# Antibody mutations against a Dyella DNA primase

The target was DNA primase from an unclassified Dyella, possibly a single domain of the protein.

Target sequence: MTFRTINESTLPRNWRKRLPRPMDYYPSELRALRRTYPGGIEGHCPFCGDRHRALKVDLRGAERHWRCFACDQQGDIVDFHHRKAGLSFESAVLSLMEMR

Starting antibody Fv, with the heavy and light chains each numbered sequentially: VH: DVQLQESGPSLVKPSQTLSLTCSVTGDSITRSDWSWIRKFPGNRLEYMGYVHSSGSTDYNPSLKSRISITRDTSKNQYYLDLNSVTTEDTATYYCANIPLEYWGQGTLVTVSA VL: DIVLTQSPATLSVTPGNSVSLSCRASQSVFIFLHWYQQKSHESPRLLIKADGSRASGIPSRFSGSGSGTDFTLSINSVETEDFGMYFCQQDLDDSWTFGGGTKLEIK

The two are predicted to dock like this:
């Protein structure tokens, strides 16, 4: 959480506008992927032992938000990538910008 | 056991509103999501929009300025209104559930002066 | 809009032979592609769901493969009842585009 403040000075300006859309990122990161309506997907949470597609994403959401309803973890696309890839916040942002 | 049936006019004049009804039997419309799809001459299919089980709607961006999908849960029916039609709106109109597993038989609507 | 390009537009086949129908997306749709059949004077029928599985009641001679941008519908040993139009459809974004269709006809 607080490391993001320390490292933001090294990121390009407007980096938040240079991140991929949820629909271009989340589907490749989830196992047991399934479409939900009106504009979402679900899958197994990569951060807990969930086998019930408890991780939910609204692909149309401007905040790029996700939440697991089994372990109650949630965040935006950077939080997801940072945690799943084991990267620092800054490295996760740079990595996501390359996926654009 | 789920059945859908389109009904409405077969001829509509340009600039008018095209209004269609889908009658659903075998399930309550509050338990599923329900859509409209159309097929143009030349076999091109276009998704138009749907009404969610909660009553909220989602529309194809290409139609968002002219389309309205509503429902009447007491009649187990849902409706399509397409405003300001032109001859380019001539098509066979289908109602279908989401995920497009059950379809009505389709109704041809011609837009002509 | 995500454009789906189906090829060939028409495919002539002798019953008993096998065929493959192509659908290519203008950008990745991941697994979110469906296949439909429409015979003359009938409504579309769902064949292949996004997870690659057949819809209820669909014969095992139909199979779907692919992900991302390139998808294939395969029909093993085509039967006379299989002739008609075939459409792919994506539901990743709000446009839910259909392909232009492939007509499967008797050779």
């Amino acid at each position: 959480m607080t490391f993001r403040t320390i490292n933001e000075s090294t990121l390009p300006r407007n980096w938040r506008k240079r991140l991929p859309r949820p629909m271009d990122y989340y589907p490749s990161e989830l196992r047991a992927l399934r479409r939900t309506y009106p504009g979402g997907i679900e899958g197994h949470c990569p951060f807990c032992g969930d086998r019930h597609r408890a991780l939910k994403v609204d692909l149309r959401g401007a905040e790029r938000h996700w939440r697991c309803f089994a372990c109650d973890q949630q965040g935006d696309i950077v939080d997801f990538h940072h945690r799943k890839a084991g990267l620092s916040f800054e490295s996760a942002v740079l990595s996501l910008m390359e996926m654009r | 056991d789920v059945q859908l049936q389109e009904s409405g006019p077969s001829l509509v004049k340009p600039s008018q509103t095209l209004s269609l009804t889908c009658s659903v039997t075998g399930d309550s419309i509050t338990r599923s999501d329900w859509s409209w799809i159309r097929k143009f001459p030349g076999n091109r299919l276009e998704y138009m929009g749907y009404v969610h089980s909660s009553g909220s709607t989602d529309y194809n961006p290409s139609l968002k300025s002219r389309i309205s999908i509503t429902r009447d849960t007491s009649k187990n029916q849902y409706y399509l209104d397409l405003n300001s039609v032109t001859t380019e709106d001539t098509a066979t109109y289908y109602c279908a559930n989401i995920p497009l597993e059950y379809w009505g038989q389709g109704t041809l609507v011609t837009v002509s002066a | 809009d995500i454009v789906l390009t189906q090829s060939p537009a028409t495919l002539s086949v002798t019953p008993g032979n096998s065929v493959s129908l192509s659908c290519r997306a203008s950008q990745s749709v991941f697994i979110f592609l469906h296949w439909y059949q429409q015979k003359s004077h009938e409504s579309p029928r769902l064949l292949i769901k996004a997870d690659g599985s057949r819809a209820s009641g669909i014969p095992s001679r139909f199979s779907g493969s692919g992900s991302g941008t390139d998808f294939t519908l395969s029909i093993n040993s085509v039967e006379t009842e299989d002739f008609g139009m075939y459409f792919c459809q994506q539901d990743l974004d709000d446009s839910w585009t259909f392909g232009g269709g492939t007509k499967l006809e008797i050779k």

All structures and effects on binding described here are computational predictions, and none has been checked by experiment.

## Round 1: light Gln27→Ala

Light Gln27→Ala was expected to make little difference to binding. The glutamine, in CDR-L1, only grazed target Arg21, Met23 and Asp24, and alanine made no consistent contact. Such a peripheral side chain probably had little to lose by being shortened. The starting design remained the baseline.

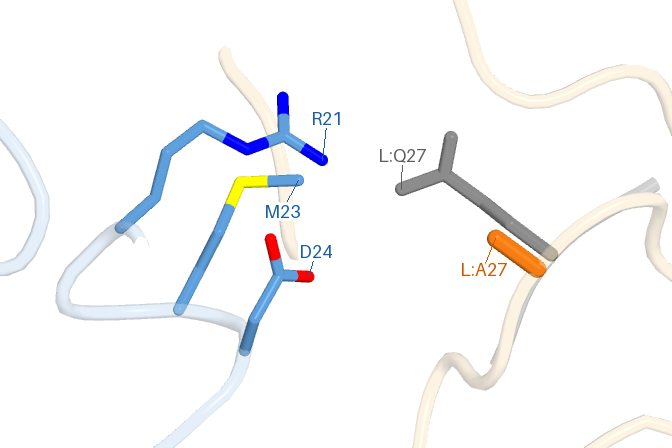
Light Gln27→Ala beside target Arg21, Met23 and Asp24, with the old side chain in gray, the new one in orange and target residues in blue. Dashes in these pictures mark polar contacts in a single prediction; the text counts only contacts that most of the models share.

## Round 2: light Phe30→Trp

Light Phe30→Trp had a neutral predicted effect. In CDR-L1, Phe30 lay against a helical patch formed by target Met23, Asp24, Pro27 and Ser28. Tryptophan still covered the last three and hydrogen-bonded to the Met23 backbone, while light Asp94 gained contact with target Arg60.

Either aromatic ring seemed to serve here, and the added hydrogen bond brought no evident advantage. Phe30 stayed.

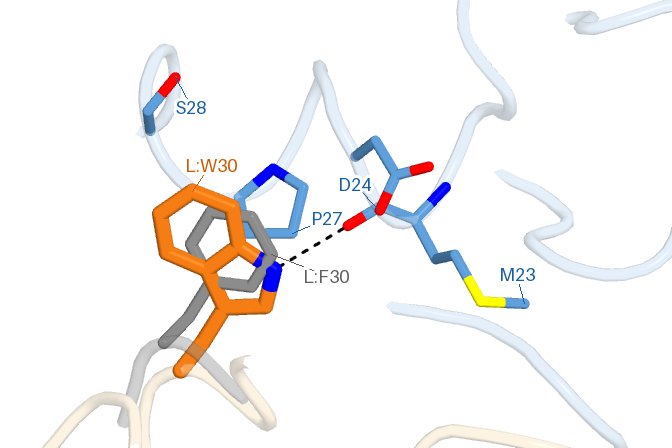
Light Phe30→Trp with target Met23, Asp24, Pro27 and Ser28.

## Round 3: heavy Asp33→His/Ile98→Val

Together, heavy Asp33→His/Ile98→Val were expected to help binding. Asp33 in CDR-H1 had hardly reached target Tyr37, whereas histidine packed against it. In CDR-H3, the smaller valine preserved the contact that Ile98 had made with the same tyrosine.

Elsewhere, heavy His52 gained a hydrogen bond to the Tyr37 backbone. Light Asp93 gave up its contact with target Met23 and formed a backbone hydrogen bond with target Arg35, and light Asp94 gained a salt bridge to that arginine.

A histidine ring is plausibly a better neighbor for tyrosine than a short carboxylate, but the benefit could not be assigned to either mutation alone. The pair became part of the baseline.

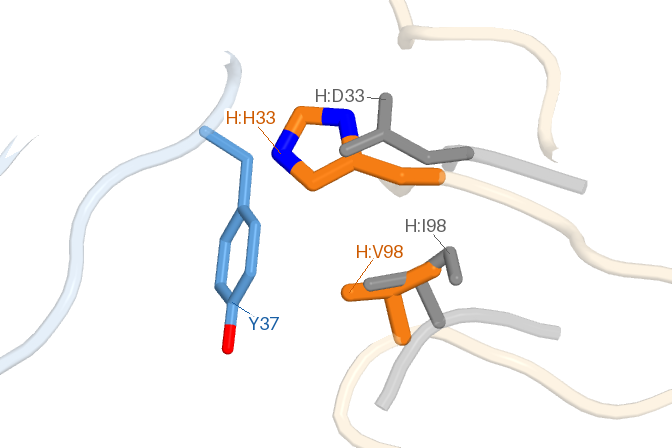
Heavy Asp33→His/Ile98→Val around target Tyr37.

## Round 4: light Leu92→Ile/Trp96→Phe

Light Leu92→Ile/Trp96→Phe left predicted binding about where it was. Both CDR-L3 positions kept their partners, residue 92 touching target Met23 and residue 96 touching target Tyr37. Light Asp91 gained packing against Tyr37, but heavy His52 and light Asp94 lost contact with target Pro38, and the backbone hydrogen bond between light Asp93 and target Arg35 disappeared.

These gains and losses may have offset each other. Neither mutation was carried into the next round.

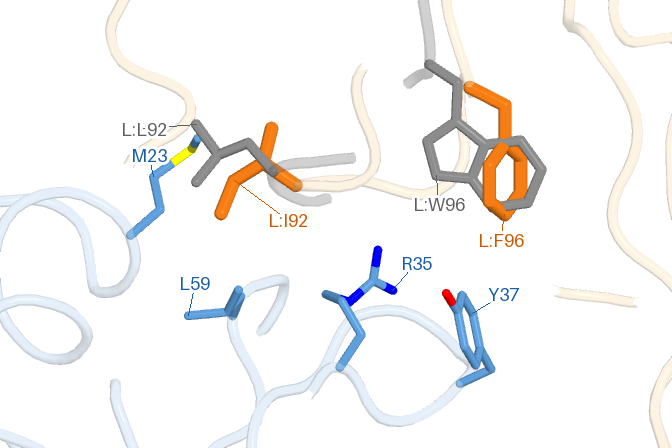
Light Leu92→Ile/Trp96→Phe with target Met23, Arg35, Tyr37 and Leu59.

## Round 5: heavy Val98→Thr

Heavy Val98→Thr was expected to hurt binding. Threonine still met target Tyr37, but several light-chain interactions fell away: Phe30 with target Asp24, the Asp93 backbone hydrogen bond with target Arg35, and the Asp94 salt bridge with Arg35.

Threonine has nearly the shape of valine, with a hydroxyl replacing a methyl group. A position that had accepted both isoleucine and valine probably preferred a fully nonpolar surface against the tyrosine. The baseline kept Val98.

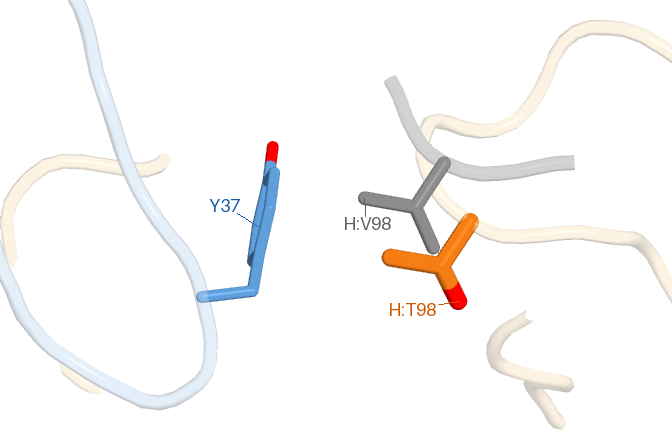
Heavy Val98→Thr next to target Tyr37.

## Round 6: heavy His52→Val

With heavy His52→Val, the prediction was that the change would help. The CDR-H2 histidine had touched target Tyr37 and Pro38 and hydrogen-bonded to the Tyr37 backbone. Valine retained only the Pro38 contact, while light Asp91 gained packing against Tyr37.

A compact hydrocarbon side chain may suit the nonpolar proline ring better, and a hydrogen bond can be worth little once the cost of removing water from its partners is paid. Val52 joined the baseline.

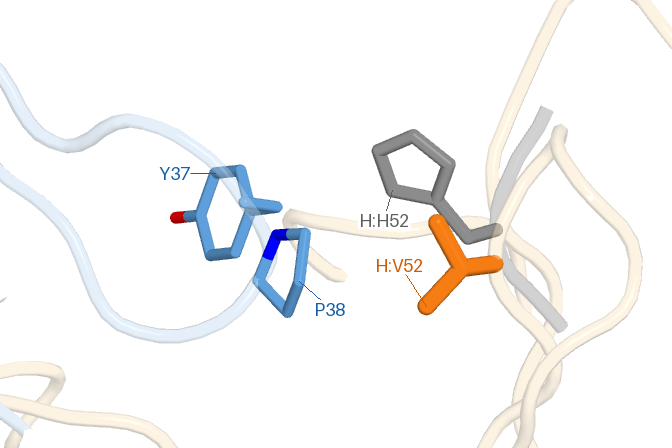
Heavy His52→Val with target Tyr37 and Pro38.

## Round 7: light Phe32→Tyr/Leu92→Gln

Light Phe32→Tyr/Leu92→Gln was expected to hurt binding severely. In the baseline, Phe32 of CDR-L1 sat against target Leu33, Arg34, Arg35 and Ile41, and Leu92 rested on target Met23. The variant could not be placed reliably on the target, so its contacts were unknown.

Both mutations put polar groups into positions that had packed through nonpolar side chains. This round could not separate their effects, and both were dropped.

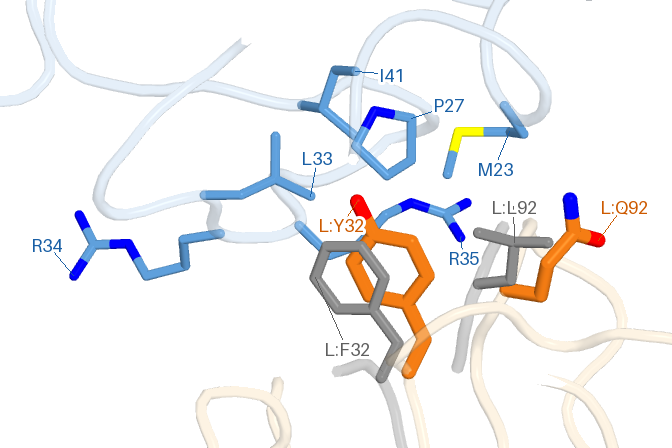
Light Phe32→Tyr/Leu92→Gln with target Met23, Pro27, Leu33, Arg34, Arg35 and Ile41.

## Round 8: light Leu92→Ile

On its own, light Leu92→Ile was expected neither to help nor to hurt. Isoleucine touched target Met23 just as leucine had, suggesting that this hydrophobic contact tolerated a shift in side-chain branching. The baseline was unchanged.

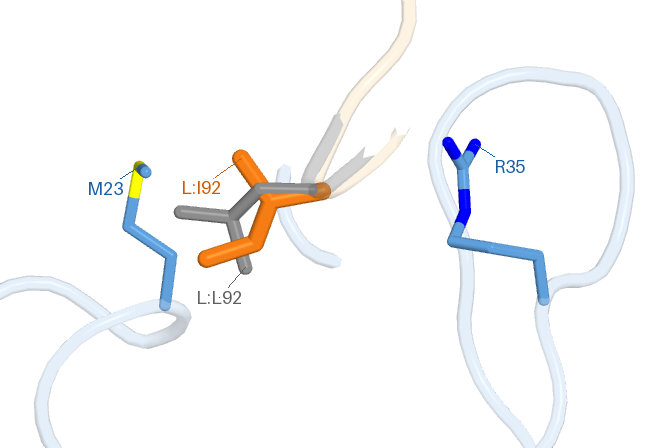
Light Leu92→Ile near target Met23 and Arg35.

## Round 9: heavy Tyr50→Trp

No appreciable change in binding was predicted for heavy Tyr50→Trp. The CDR-H2 tyrosine had contacted target Pro38, and the larger tryptophan reached target Tyr37 as well. At the same time, light Trp96 lost its contact with Tyr37, so one ring may simply have taken over from another. Tyr50 was retained.

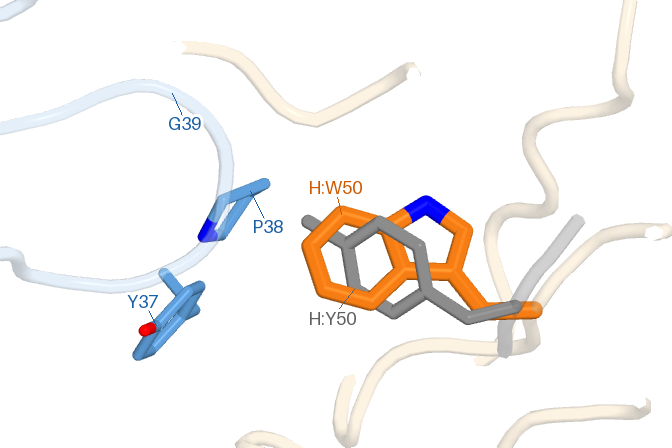
Heavy Tyr50→Trp with target Tyr37, Pro38 and Gly39.

## Round 10: light Phe32→Arg

Light Phe32→Arg was expected to hurt greatly. Phenylalanine had nestled against target Leu33, Arg34, Arg35 and Ile41, whereas the arginine variant yielded no trustworthy model of the complex.

A flexible, positively charged side chain was probably a poor substitute for a flat nonpolar ring among hydrophobic residues and other arginines. The mutation was discarded.

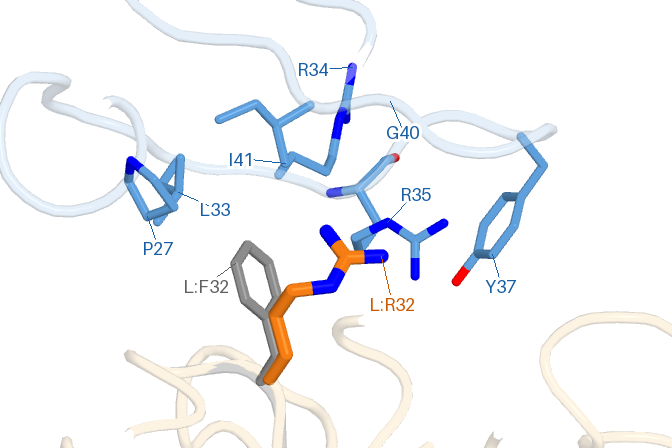
Light Phe32→Arg, laid onto the baseline's pose, with target Pro27, Leu33, Arg34, Arg35, Tyr37, Gly40 and Ile41.

## Round 11: light Ile31→Gly/Phe32→Ile

The CDR-L1 pair light Ile31→Gly/Phe32→Ile was expected to hurt. Glycine lost the contact Ile31 had made with target Leu33. Isoleucine at position 32 held on to Leu33 but no longer reached target Arg34, Arg35 or Ile41. Light Asp91 also lost its salt bridge to Arg35, and light Asp94 its hydrogen bond to the target Gly39 backbone, although heavy Tyr50 gained contact with target Tyr37.

The smaller side chains probably left this surface poorly covered, though the share due to each was unknown. The baseline stood.

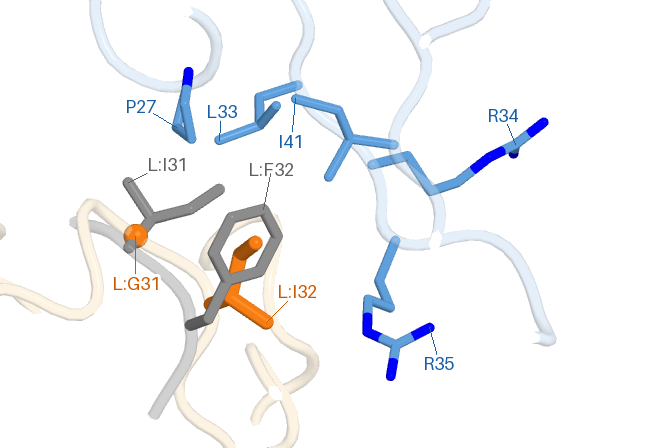
Light Ile31→Gly/Phe32→Ile with target Pro27, Leu33, Arg34, Arg35 and Ile41.

## Round 12: light Ile31→Phe

For light Ile31→Phe, the expected effect was to hurt binding. Despite its size, phenylalanine made no lasting contact with the target, giving up the packing of isoleucine against target Leu33. Heavy Tyr50 gained contact with target Tyr37 while heavy Pro99 lost it.

Since both glycine and phenylalanine had failed to engage Leu33, the contact seemed to depend on a suitable shape more than on bulk. Ile31 stayed.

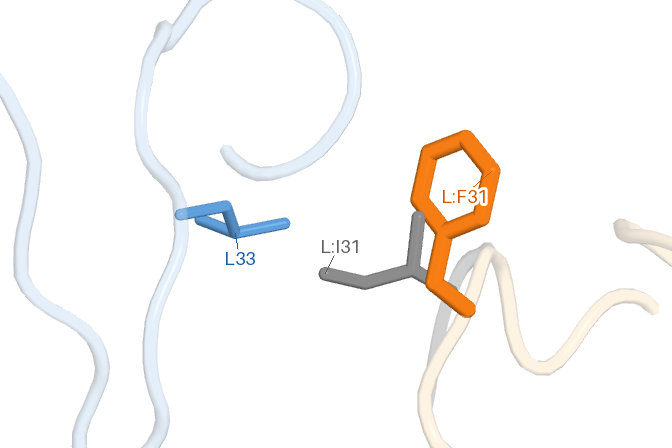
Light Ile31→Phe beside target Leu33.

## Round 13: light Phe32→Asp

Light Phe32→Asp was expected to hurt binding badly. No dependable bound arrangement emerged, so nothing could be said about what replaced the ring's contacts with target Leu33, Arg34, Arg35 and Ile41.

Aspartate might seem a natural partner for the arginines, but both charges had now fared poorly here. The site apparently called for nonpolar packing, to which the hydrocarbon portions of arginine side chains can contribute. The mutation was not kept.

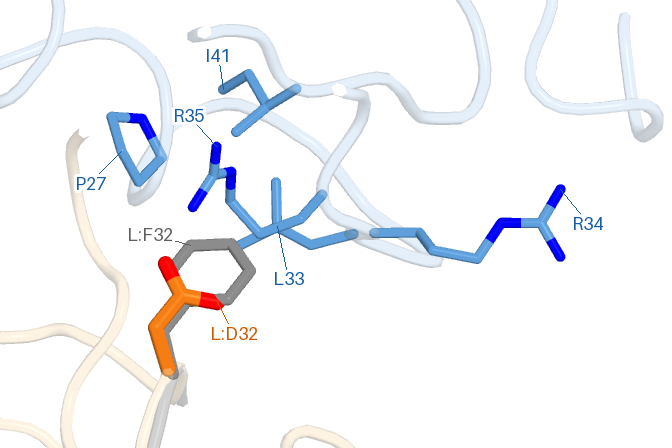
Light Phe32→Asp, superimposed on the baseline's pose, with target Pro27, Leu33, Arg34, Arg35 and Ile41.

## Round 14: light Trp96→Phe

Made alone, light Trp96→Phe was expected to help. Both rings packed against target Tyr37, so the contacts did not explain the improvement, though the smaller ring may have fitted more comfortably.

The same mutation had been part of a neutral pair in round 4, accompanied by light Leu92→Ile and before heavy Val52 was introduced. Its value may therefore have depended on the surrounding residues. Phe96 entered the baseline.

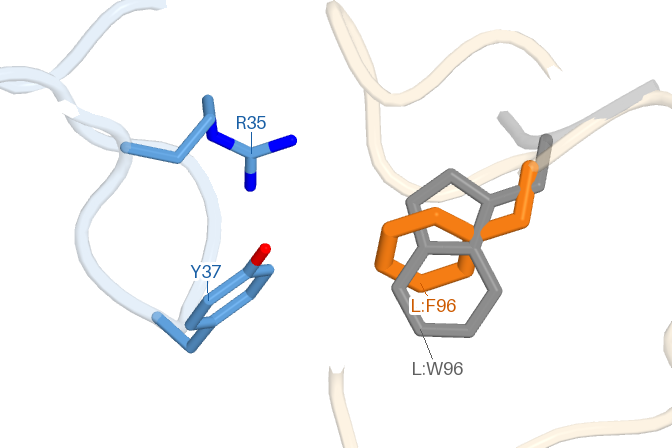
Light Trp96→Phe with target Arg35 and Tyr37.

## Round 15: light Phe32→Tyr

As a single mutation, light Phe32→Tyr was expected to hurt binding drastically. Where phenylalanine had lain against target Leu33, Arg34, Arg35 and Ile41, tyrosine left the antibody without a credible position on the target.

The only addition was a hydroxyl, which suggested that the site had no room for it or no way to satisfy it. This mutation could thus have accounted for the round 7 result, leaving the effect of light Leu92→Gln unresolved. Phe32 was retained.

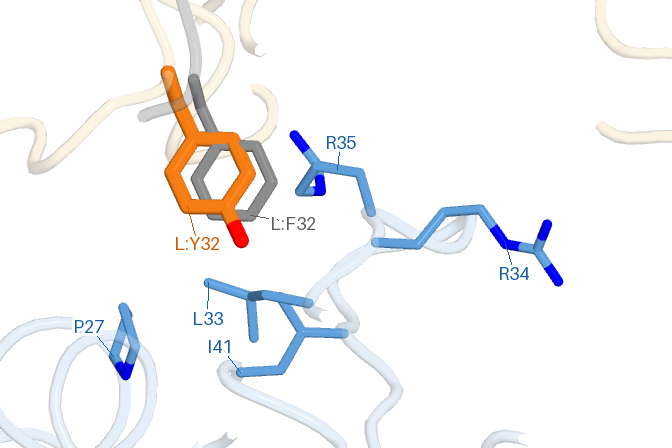
Light Phe32→Tyr with target Pro27, Leu33, Arg34, Arg35 and Ile41.

## The resulting design

The best design was the round 14 baseline, carrying heavy Asp33→His/His52→Val/Ile98→Val and light Trp96→Phe. It was predicted to bind far better than the starting antibody, with moderate confidence in the modeled interface.

Final sequence: VH: DVQLQESGPSLVKPSQTLSLTCSVTGDSITRSHWSWIRKFPGNRLEYMGYVVSSGSTDYNPSLKSRISITRDTSKNQYYLDLNSVTTEDTATYYCANVPLEYWGQGTLVTVSA VL: DIVLTQSPATLSVTPGNSVSLSCRASQSVFIFLHWYQQKSHESPRLLIKADGSRASGIPSRFSGSGSGTDFTLSINSVETEDFGMYFCQQDLDDSFTFGGGTKLEIK

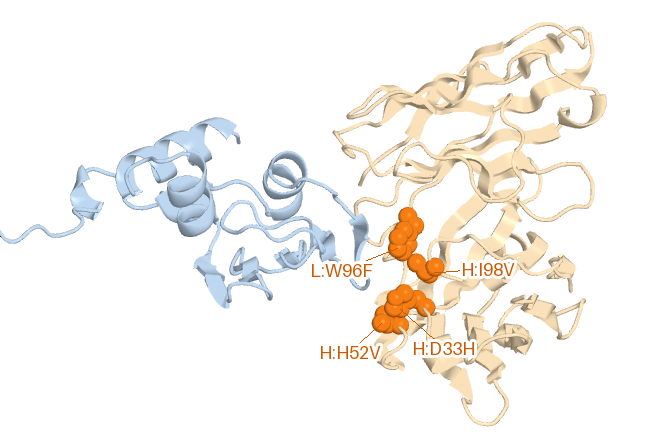
The final complex, with the target in pale blue, the antibody in pale orange and side chains that differ from the start as orange spheres.

## What this target wants from a binder

The predictions favored close packing around the target's Tyr37–Pro38 loop, where all the retained mutations lay. Heavy His33, heavy Val98 and light Phe96 surrounded Tyr37, and heavy Val52 met Pro38. Compact nonpolar side chains did well at heavy 52 and 98, as did the smaller aromatic ring at light 96.

On the light chain, the models most strongly favored Phe32 against target Leu33, Arg34, Arg35 and Ile41, supported by Ile31 on Leu33. There was more latitude near target Met23, where light 30 accepted phenylalanine or tryptophan and light 92 accepted leucine or isoleucine.

Acidic residues complemented the target's arginines in the final model: light Asp91 and Asp94 paired with Arg35, and light Asp94 and heavy Asp58 with Arg60. These positions were never mutated, so their importance was inferred from contacts alone.

The predictions argued against a charge or hydroxyl at light 32, shrinking light 31 and 32 together, phenylalanine at light 31, and threonine at heavy 98. Enlarging a ring to gain a contact or hydrogen bond, as at heavy 50 and light 30, brought no expected benefit.